The target is the ribosomal processing cysteine protease Prp from Ruminococcus.

Target sequence: MIVAEFFRKNGEITGFKVSGHAGYDESGRDIVCAGVSSAVMMTANLITEIFRFEAEVSAVDDTVTLKTDIPCNDVLQGIYKGLALQIEQILLEFNGTIKMKYSEV

Starting binder sequence: SPEEYAEKLRKLARMEARNYAQITGKDVKRVTEIFLRVLEEGLAEGKSLPVILIQMRLAARAN

This is the structural model for those sequences.
């Protein structure tokens, strides 16, 4: 199961964490992991390379973490909300493969 | 089969490498070599795909 956690502070998303394996495909091939991974990759590229917002990015112990420590930014919030929406739609179609949660920081 | 899955993941890694190279202005052949190496190592170690893809970017940023 994949766990997708979004961090919030004062009503705004400040980062996210993605961990685990979905294990959905009977052939041992994980289309859910591919969908989540592509969405995370696009999100990271948007934040750090296209808009060049300052972010801490790590990928260790089956966990990807991205955190931004910048002032309120509507573009960044739109990027985070886009990722959250995409992951939510995948989980709705592929029940039991993803757990999605929000955590206050 | 495992080989068929690995080949599909190599196609994914090449696509991501083209995207990353285009965005960053880095050489596409060099980025592709890095991404494929990180893929093979990550698969051998049983890492999840999200971790492998982000590690590709981290390795390419250093180059």
């Amino acid at each position: 199961m994949i766990v997708a956690e979004f961090f919030r502070k004062n009503g705004e998303i400040t980062g996210f964490k993605v961990s685990g394996h979905a294990g959905y495909d009977e052939s041992g091939r994980d289309i859910v992991c591919a969908g989540v991974s592509s969405a995370v990759m696009m999100t990271a590229n948007l934040i750090t390379e296209i808009f060049r917002f300052e972010a801490e990015v790590s990928a260790v112990d089956d966990t990807v973490t991205l955190k931004t420590d910048i002032p309120c930014n509507d573009v960044l919030q739109g990027i985070y909300k886009g990722l959250a929406l995409q992951i939510e739609q995948i989980l709705l179609e592929f029940n039991g493969t993803i757990k999605m949660k929000y955590s206050e920081v | 089969s495992p080989e068929e899955y690995a080949e599909k993941l190599r196609k994914l890694a090449r696509m991501e490498a083209r995207n990353y190279a285009q965005i960053t202005g880095k050489d596409v052949k060099r980025v592709t070599e890095i991404f494929l190496r990180v893929l093979e190592e990550g698969l051998a170690e049983g890492k999840s795909l999200p971790v492998i893809l982000i590690q590709m970017r981290l390795a390419a940023r250093a180059n």

Every structure and outcome here is a computed prediction, with no measured affinity behind it.

The first mutant carries E16R, in the binder's first helix, where Glu16 rests against the target's Met41. Were the binder to take on this swap, the predicted result would be a large loss of binding. The model cannot place the mutant on the target with confidence, so there are no new contacts to inspect. Arginine is longer than glutamate and opposite in charge, and either difference could be responsible.

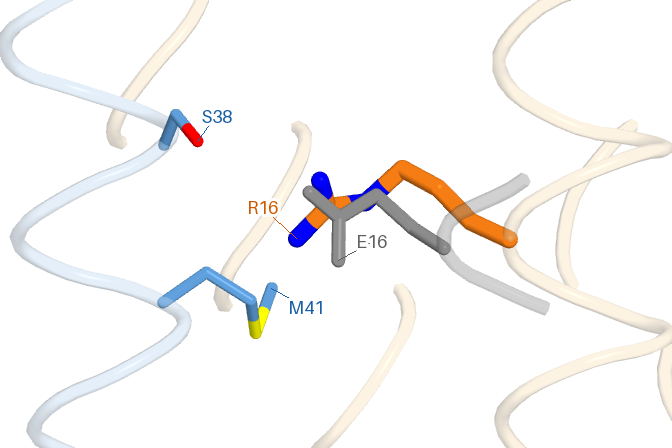
The binder's E16R swap near target Ser38 and Met41, with the old side chain gray, the new one orange and the target's residues blue. The close-ups each come from a single predicted structure, whose polar contacts are dashed; the text follows the consensus of the predictions, so the two can differ.

L49Y/L53I changes the binder's third helix, where Leu49 touches target Ala34 and Ser37, and Leu53 touches target Ser37 and Met41. Assuming the binder acquires both swaps, the complex is predicted to be less stable. Ile53 keeps the leucine's partners, but Tyr49 gives up Ala34, and the binder's Pro50 and Val51 slip away from target Ser37 and Ala59, respectively. Despite some new packing elsewhere, the bulky ring or the branched isoleucine may seat the helix less well.

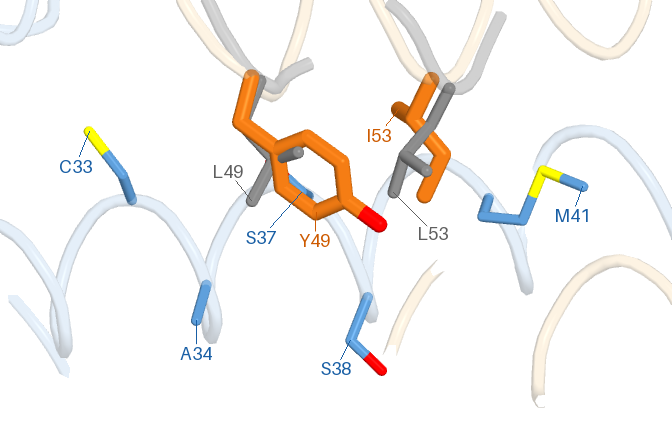
L49Y/L53I beside target Ala34, Ser37 and Met41.

In P50I, the swap falls near the start of the third helix, where Pro50 lies against target Val18 and Ser37. This variant, set against the running best, is predicted to bind about equally well. Ile50 adds packing with target Val40 and Val64 and a backbone hydrogen bond to Ser37, while the binder's Ile54 loses Val40. The gain and loss may cancel, and Pro50 stays.

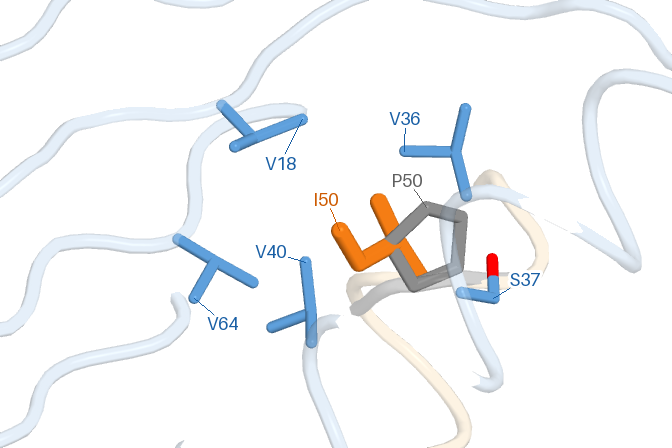
P50I among target Val18, Ser37, Val40 and Val64.

Y5F/T24N alters both ends of the first helix. The binder's Tyr5 grazes target Asp30, and its Thr24 leans on target Glu49. The binder bearing this pair is predicted to underperform the running best by a wide margin. No reliable bound arrangement emerges, so contacts cannot tell us whether removing the tyrosine hydroxyl or replacing the threonine matters more.

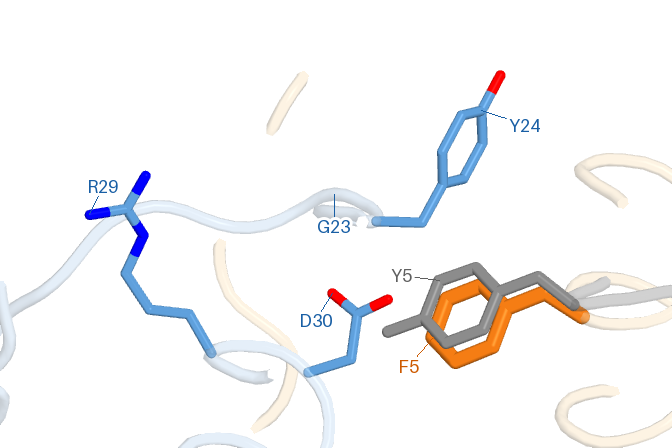
Y5F near target Tyr24, Arg29 and Asp30.

L53F puts an aromatic ring in the third helix, where the binder's Leu53 meets target Ser37 and Met41. When it is introduced, the modelled complex is tighter, and this mutant becomes the running best. Phe53 has the same partners, although the binder's Pro50 loses touch with Ser37. The contacts alone do not explain the gain, but a broad ring may cover this surface more fully, and methionine often packs well against aromatics.

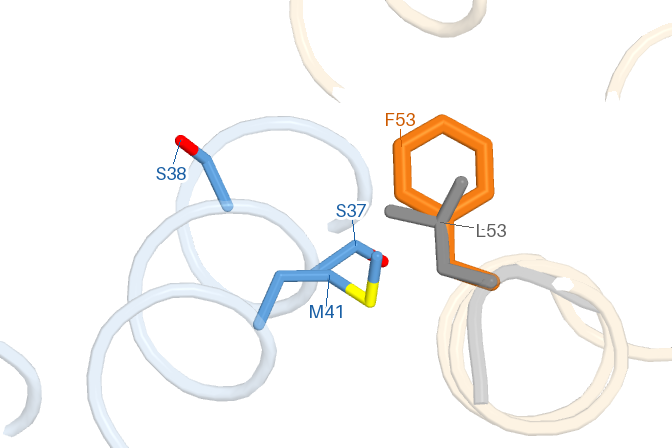
L53F beside target Ser37, Ser38 and Met41.

The next mutant is M15T/V51Y. Met15, in the binder's first helix, only brushes target Ser38, whereas Val51, in the third, nestles among target Ala59, Asp62, Thr63 and Val64. According to the structural model, the pair decreases binding. Thr15 makes no lasting contact, and Tyr51 trades Thr63 and Val64 for Val60. The binder's Ile54 also loses Ala59. Tyrosine may be too large for the valine's niche, though the other swap could contribute.

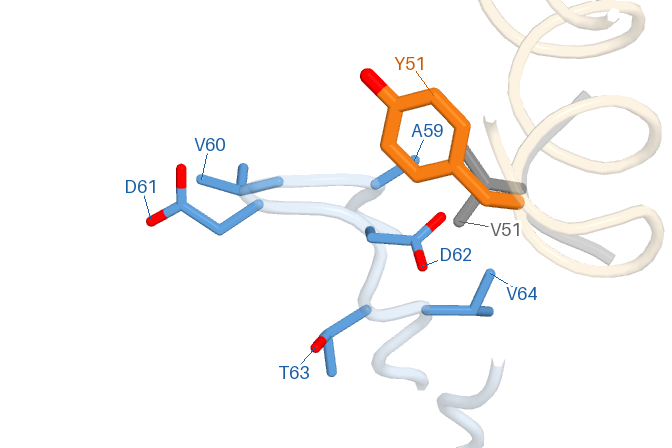
V51Y beside the target stretch from Ala59 to Val64.

E16Y/Y20H changes successive turns of the first helix, where the binder's Glu16 touches target Met41 and its Tyr20 touches target Glu49. Were the binder to take on both, the expected result would be a steep loss of binding. Tyr16 keeps Met41 and forms a hydrogen bond to target Ser38, but His20 has no stable partner. Farther along the binder, Ile23 loses target Asn45 and Thr24 loses Glu49, suggesting that this end of the helix sits less snugly.

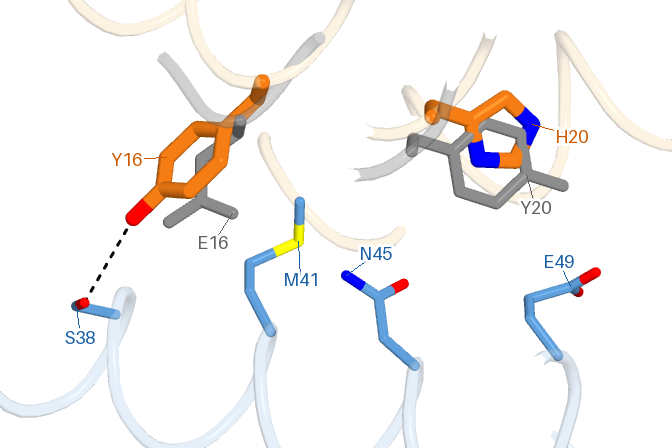
E16Y/Y20H facing target Ser38, Met41, Asn45 and Glu49.

A44K/R57L pairs two very different sites. The binder's Ala44, in the second helix, makes no regular contact with the target. Its Arg57, in the third, packs against target Met41 and Ala44, hydrogen-bonds to Asn45 and Thr48, and forms a salt bridge with Glu49. Assuming the binder acquires both swaps, the complex is predicted to be more stable, and the pair joins L53F in the running best.

Lys44 remains off the interface, while Leu57 keeps the packing and sheds the polar bonds. The binder's Phe35 and Ile54 now reach Met41, and its Leu58 reaches target Val57. Closer hydrophobic packing may outweigh the missing bonds, but neither swap is tested alone.

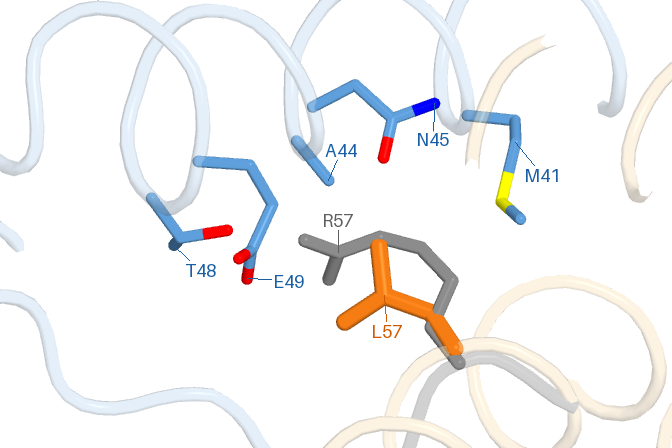
R57L beside target Met41, Ala44, Asn45, Thr48 and Glu49.

E16V/L58I replaces the binder's Glu16, against target Met41, and its third-helix Leu58, against target Val57. This variant, set against the running best, is predicted to be a much weaker binder. Val16 still touches Met41 and Ile58 adds target Ser58, but the binder's Phe53 loses Met41. Both new side chains branch close to the backbone, which helices tend to disfavor, and the large drop echoes the earlier mutants that lack Glu16.

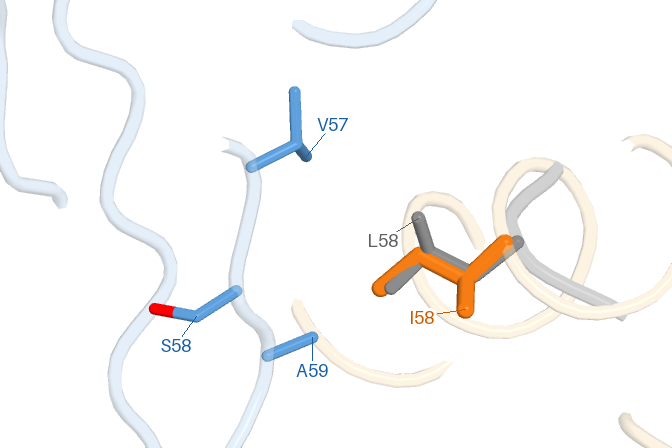
L58I near target Val57, Ser58 and Ala59.

P2V/R61I reaches toward both ends of the binder. Pro2 makes glancing contact with target Tyr24, and Arg61 packs against target Glu49 and forms a salt bridge with it. The binder bearing these swaps is predicted to perform like the running best, which stays unchanged. Val2 has no consistent target contact, the backbone hydrogen bond from binder Ser1 to Tyr24 disappears, and Ile61 keeps only the packing. The salt bridge seems dispensable, perhaps because water competes for charges at an interface's edge.

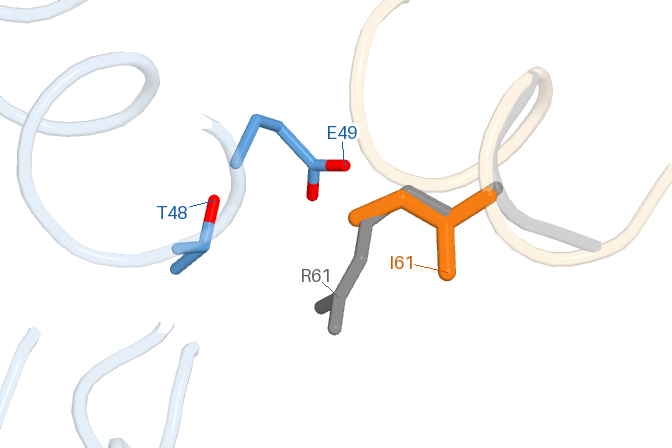
R61I near target Thr48 and Glu49.

Q22R changes a first-helix glutamine that has no regular partner on the target. When it is introduced, the modelled complex is essentially no different, and the swap is not kept. Arg22 finds no partner either, so its charge probably just meets solvent.

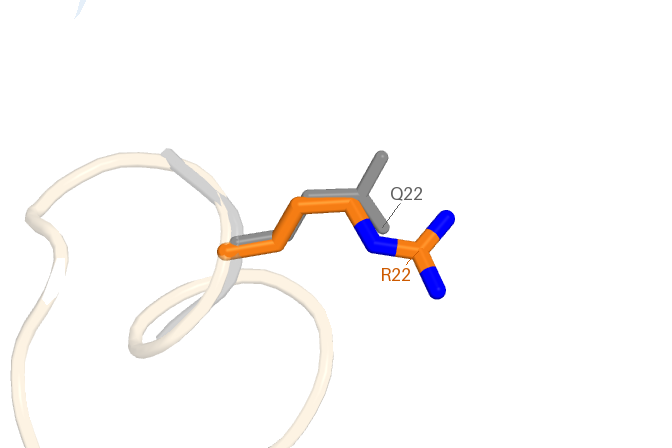
Q22R, with no target residue close enough to be drawn.

E16Y now comes alone, replacing the binder's glutamate beside target Met41. According to the structural model, it sharply decreases binding. Tyr16 packs against target Ser38 and Met41, while the binder's Leu49 loses target Ser37 and its Ser1 loses the bond to target Tyr24. In this background the tyrosine is enough for a large drop, so the earlier result with E16Y/Y20H need not depend on the histidine.

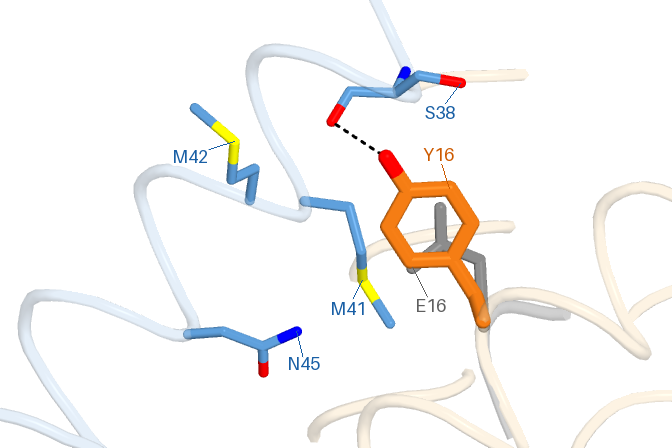
E16Y beside target Ser38, Met41, Met42 and Asn45.

E16L/V51I places aliphatic side chains at two binder sites: Glu16, next to target Met41, and Val51, next to target Ala59, Asp62 and Thr63. Were the binder to take on this pair, the predicted result would be a major loss of binding. Leu16 retains Met41, and Ile51 exchanges Ala59 for Val64. The binder's Leu49 and Pro50 lose target Ser37 and Cys33, respectively, though Pro50 gains Ser37. Touching Met41 appears insufficient at position 16. Glutamate's charge or shape may matter, but the contacts do not show how.

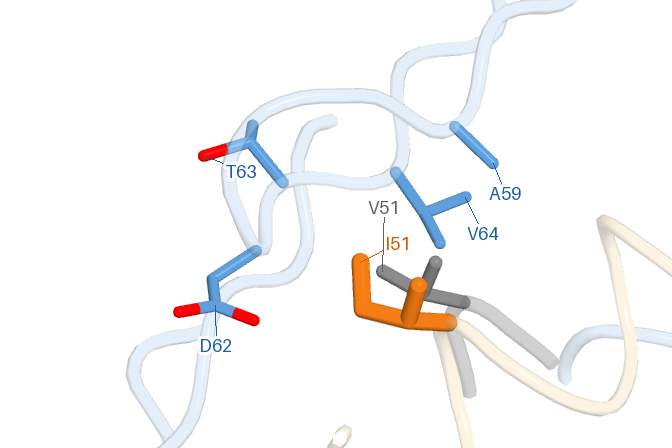
V51I, from the E16L/V51I mutant, near target Ala59, Asp62, Thr63 and Val64.

In S48D/L57I, the first swap lies in the loop before the third helix, where the binder's Ser48 touches target His21 and makes a backbone hydrogen bond with target Asp62. The second replaces the binder's Leu57, against target Met41 and Ala44. Assuming the binder acquires both, the complex is expected to be less stable. Asp48 hydrogen-bonds to His21 but brings its negative charge close to Asp62. Ile57 loses Ala44, and the binder's Phe53 and Ile54 lose Met41. Charge repulsion and looser packing are both plausible causes.

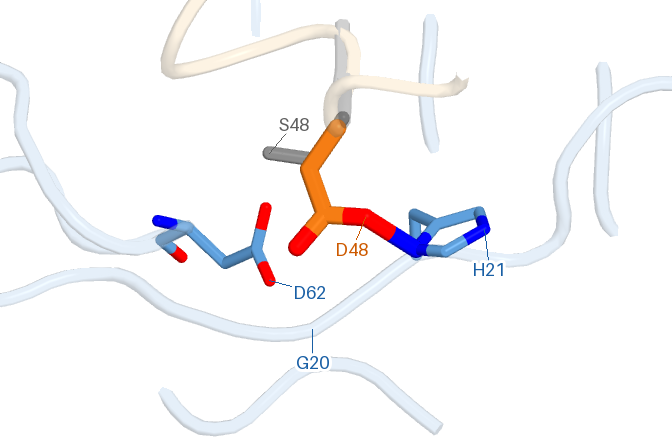
S48D near target Gly20, His21 and Asp62.

V51I by itself adds a carbon to the binder's valine beside target Ala59, Asp62 and Thr63. This variant, set against the running best, is a weaker binder in the prediction. Ile51 again trades Ala59 for Val64, and the binder loses contacts with target Tyr24 and Cys33. As with tyrosine here, extra bulk may shift the binder. The drop is smaller than for E16L/V51I, which suggests that Leu16 adds a penalty of its own.

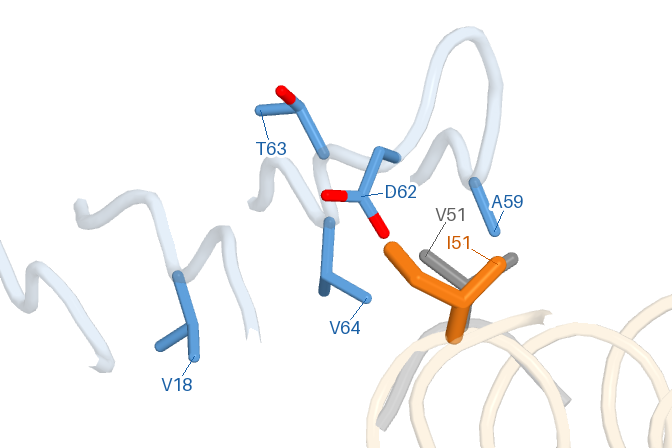
V51I among target Val18, Ala59, Asp62, Thr63 and Val64.

L57E puts an acid where the binder's Leu57 packs against target Met41 and Ala44. The binder bearing it is predicted to underperform the running best. Glu57 loses both contacts and sits close to the target's Glu49, while the binder's Leu58 loses target Val57. Like charges and lost hydrophobic packing probably work together against this mutant.

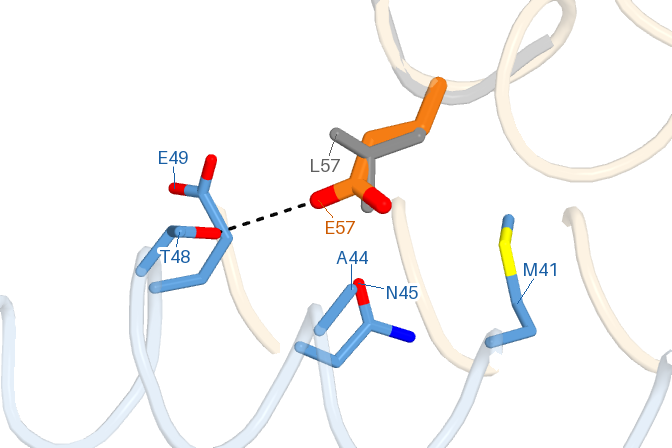
L57E near target Met41, Ala44 and Glu49.

P2N/L57K replaces the binder's Pro2, which skims target Tyr24, and its Leu57, which lies on target Met41 and Ala44. When the pair is introduced, the modelled complex is tighter, and both swaps enter the running best. Asn2 has no lasting target contact, and the binder's Ser1 and Tyr5 let go of Tyr24. Lys57 keeps the leucine's packing and restores the hydrogen bonds to target Asn45 and Thr48 and the salt bridge with Glu49.

Lysine's hydrocarbon stem and charged tip plausibly suit this mixed surface. Yet the original arginine has the same partners, so any advantage over it would lie in finer details of fit, and a contribution from Asn2 cannot be excluded.

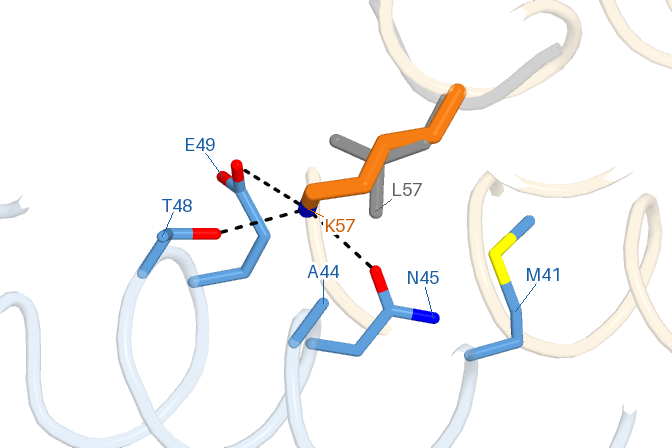
L57K beside target Met41, Ala44, Asn45, Thr48 and Glu49.

I54Y changes the middle of the third helix, where the binder's Ile54 sits in a hydrophobic patch of target Val40, Met41, Ala59 and Val64. According to the structural model, the swap greatly decreases binding. Tyr54 leaves Val40 and Met41 for target Ala44 and Val57. The binder's Thr24, Phe35 and Leu49 also lose contacts, suggesting that the large ring displaces the binder.

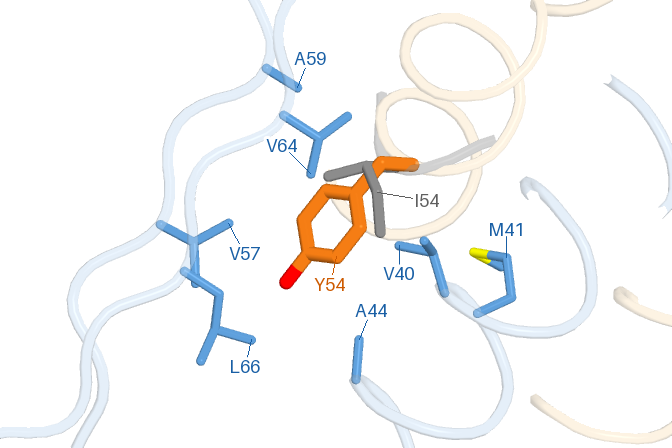
I54Y among target Val40, Met41, Ala44, Val57, Ala59 and Val64.

I54F puts phenylalanine in place of the same isoleucine, against target Val40, Met41, Ala59 and Val64. Were the binder to take it on, the predicted result would be a loss of binding, though a smaller one than with tyrosine. Phe54 adds target Ala44, Val57 and Ser58, but both it and the binder's Phe35 lose Met41. Either ring seems too bulky, and tyrosine's hydroxyl may cost more in these nonpolar surroundings.

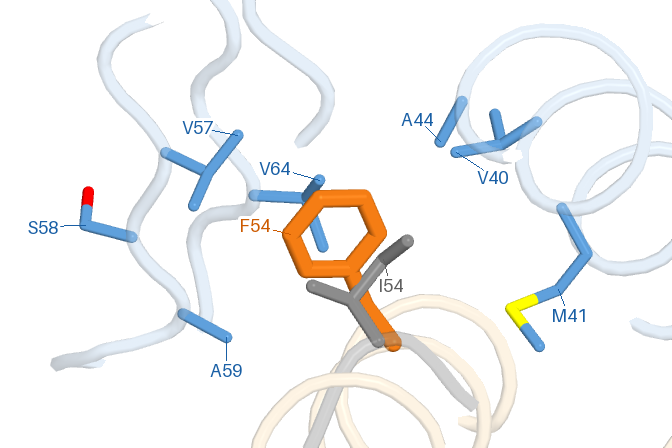
I54F among target Val40, Met41, Ala44, Val57, Ser58, Ala59 and Val64.

The best design overall carries P2N/A44K/L53F/R57K relative to the start. It is predicted to bind far better than the starting binder, and its modelled interface is a confident one.

Final binder sequence: SNEEYAEKLRKLARMEARNYAQITGKDVKRVTEIFLRVLEEGLKEGKSLPVIFIQMKLAARAN

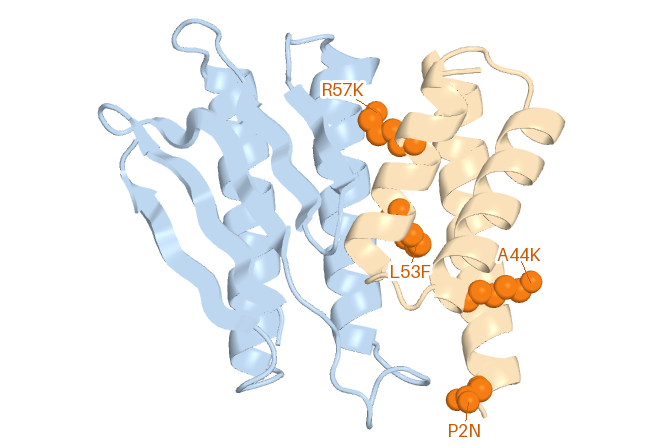
The final complex, with the target pale blue, the binder pale orange and the side chains that differ from the start shown as orange spheres.

For this target, the predictions favor a closely fitted, mostly hydrophobic third helix. They favor the binder's Val51 beside the target stretch from Ala59 to Val64, Phe53 over target Ser37, and Ile54 against target Val40, Met41, Ala59 and Val64. Binder position 50 accepts proline or isoleucine. Position 57 does best with a side chain that packs on target Met41 and Ala44, and the leading design uses lysine, which also reaches target Asn45, Thr48 and Glu49.

In the first helix, the predictions strongly favor keeping Glu16 beside target Met41. The binder's Tyr5, Tyr20, Thr24, Ser48, Leu49 and Leu58 also line the interface and are sensible to retain, although each is changed only alongside another swap. Binder positions 2, 22 and 61 appear more forgiving.

The predictions disfavor extra bulk at binder position 51, aromatic rings at 54, an acid at 57 facing target Glu49, and possibly an acid at 48 facing target Asp62. A side chain that touches more of the target is not necessarily favored, especially when its neighbors lose their own contacts to make room.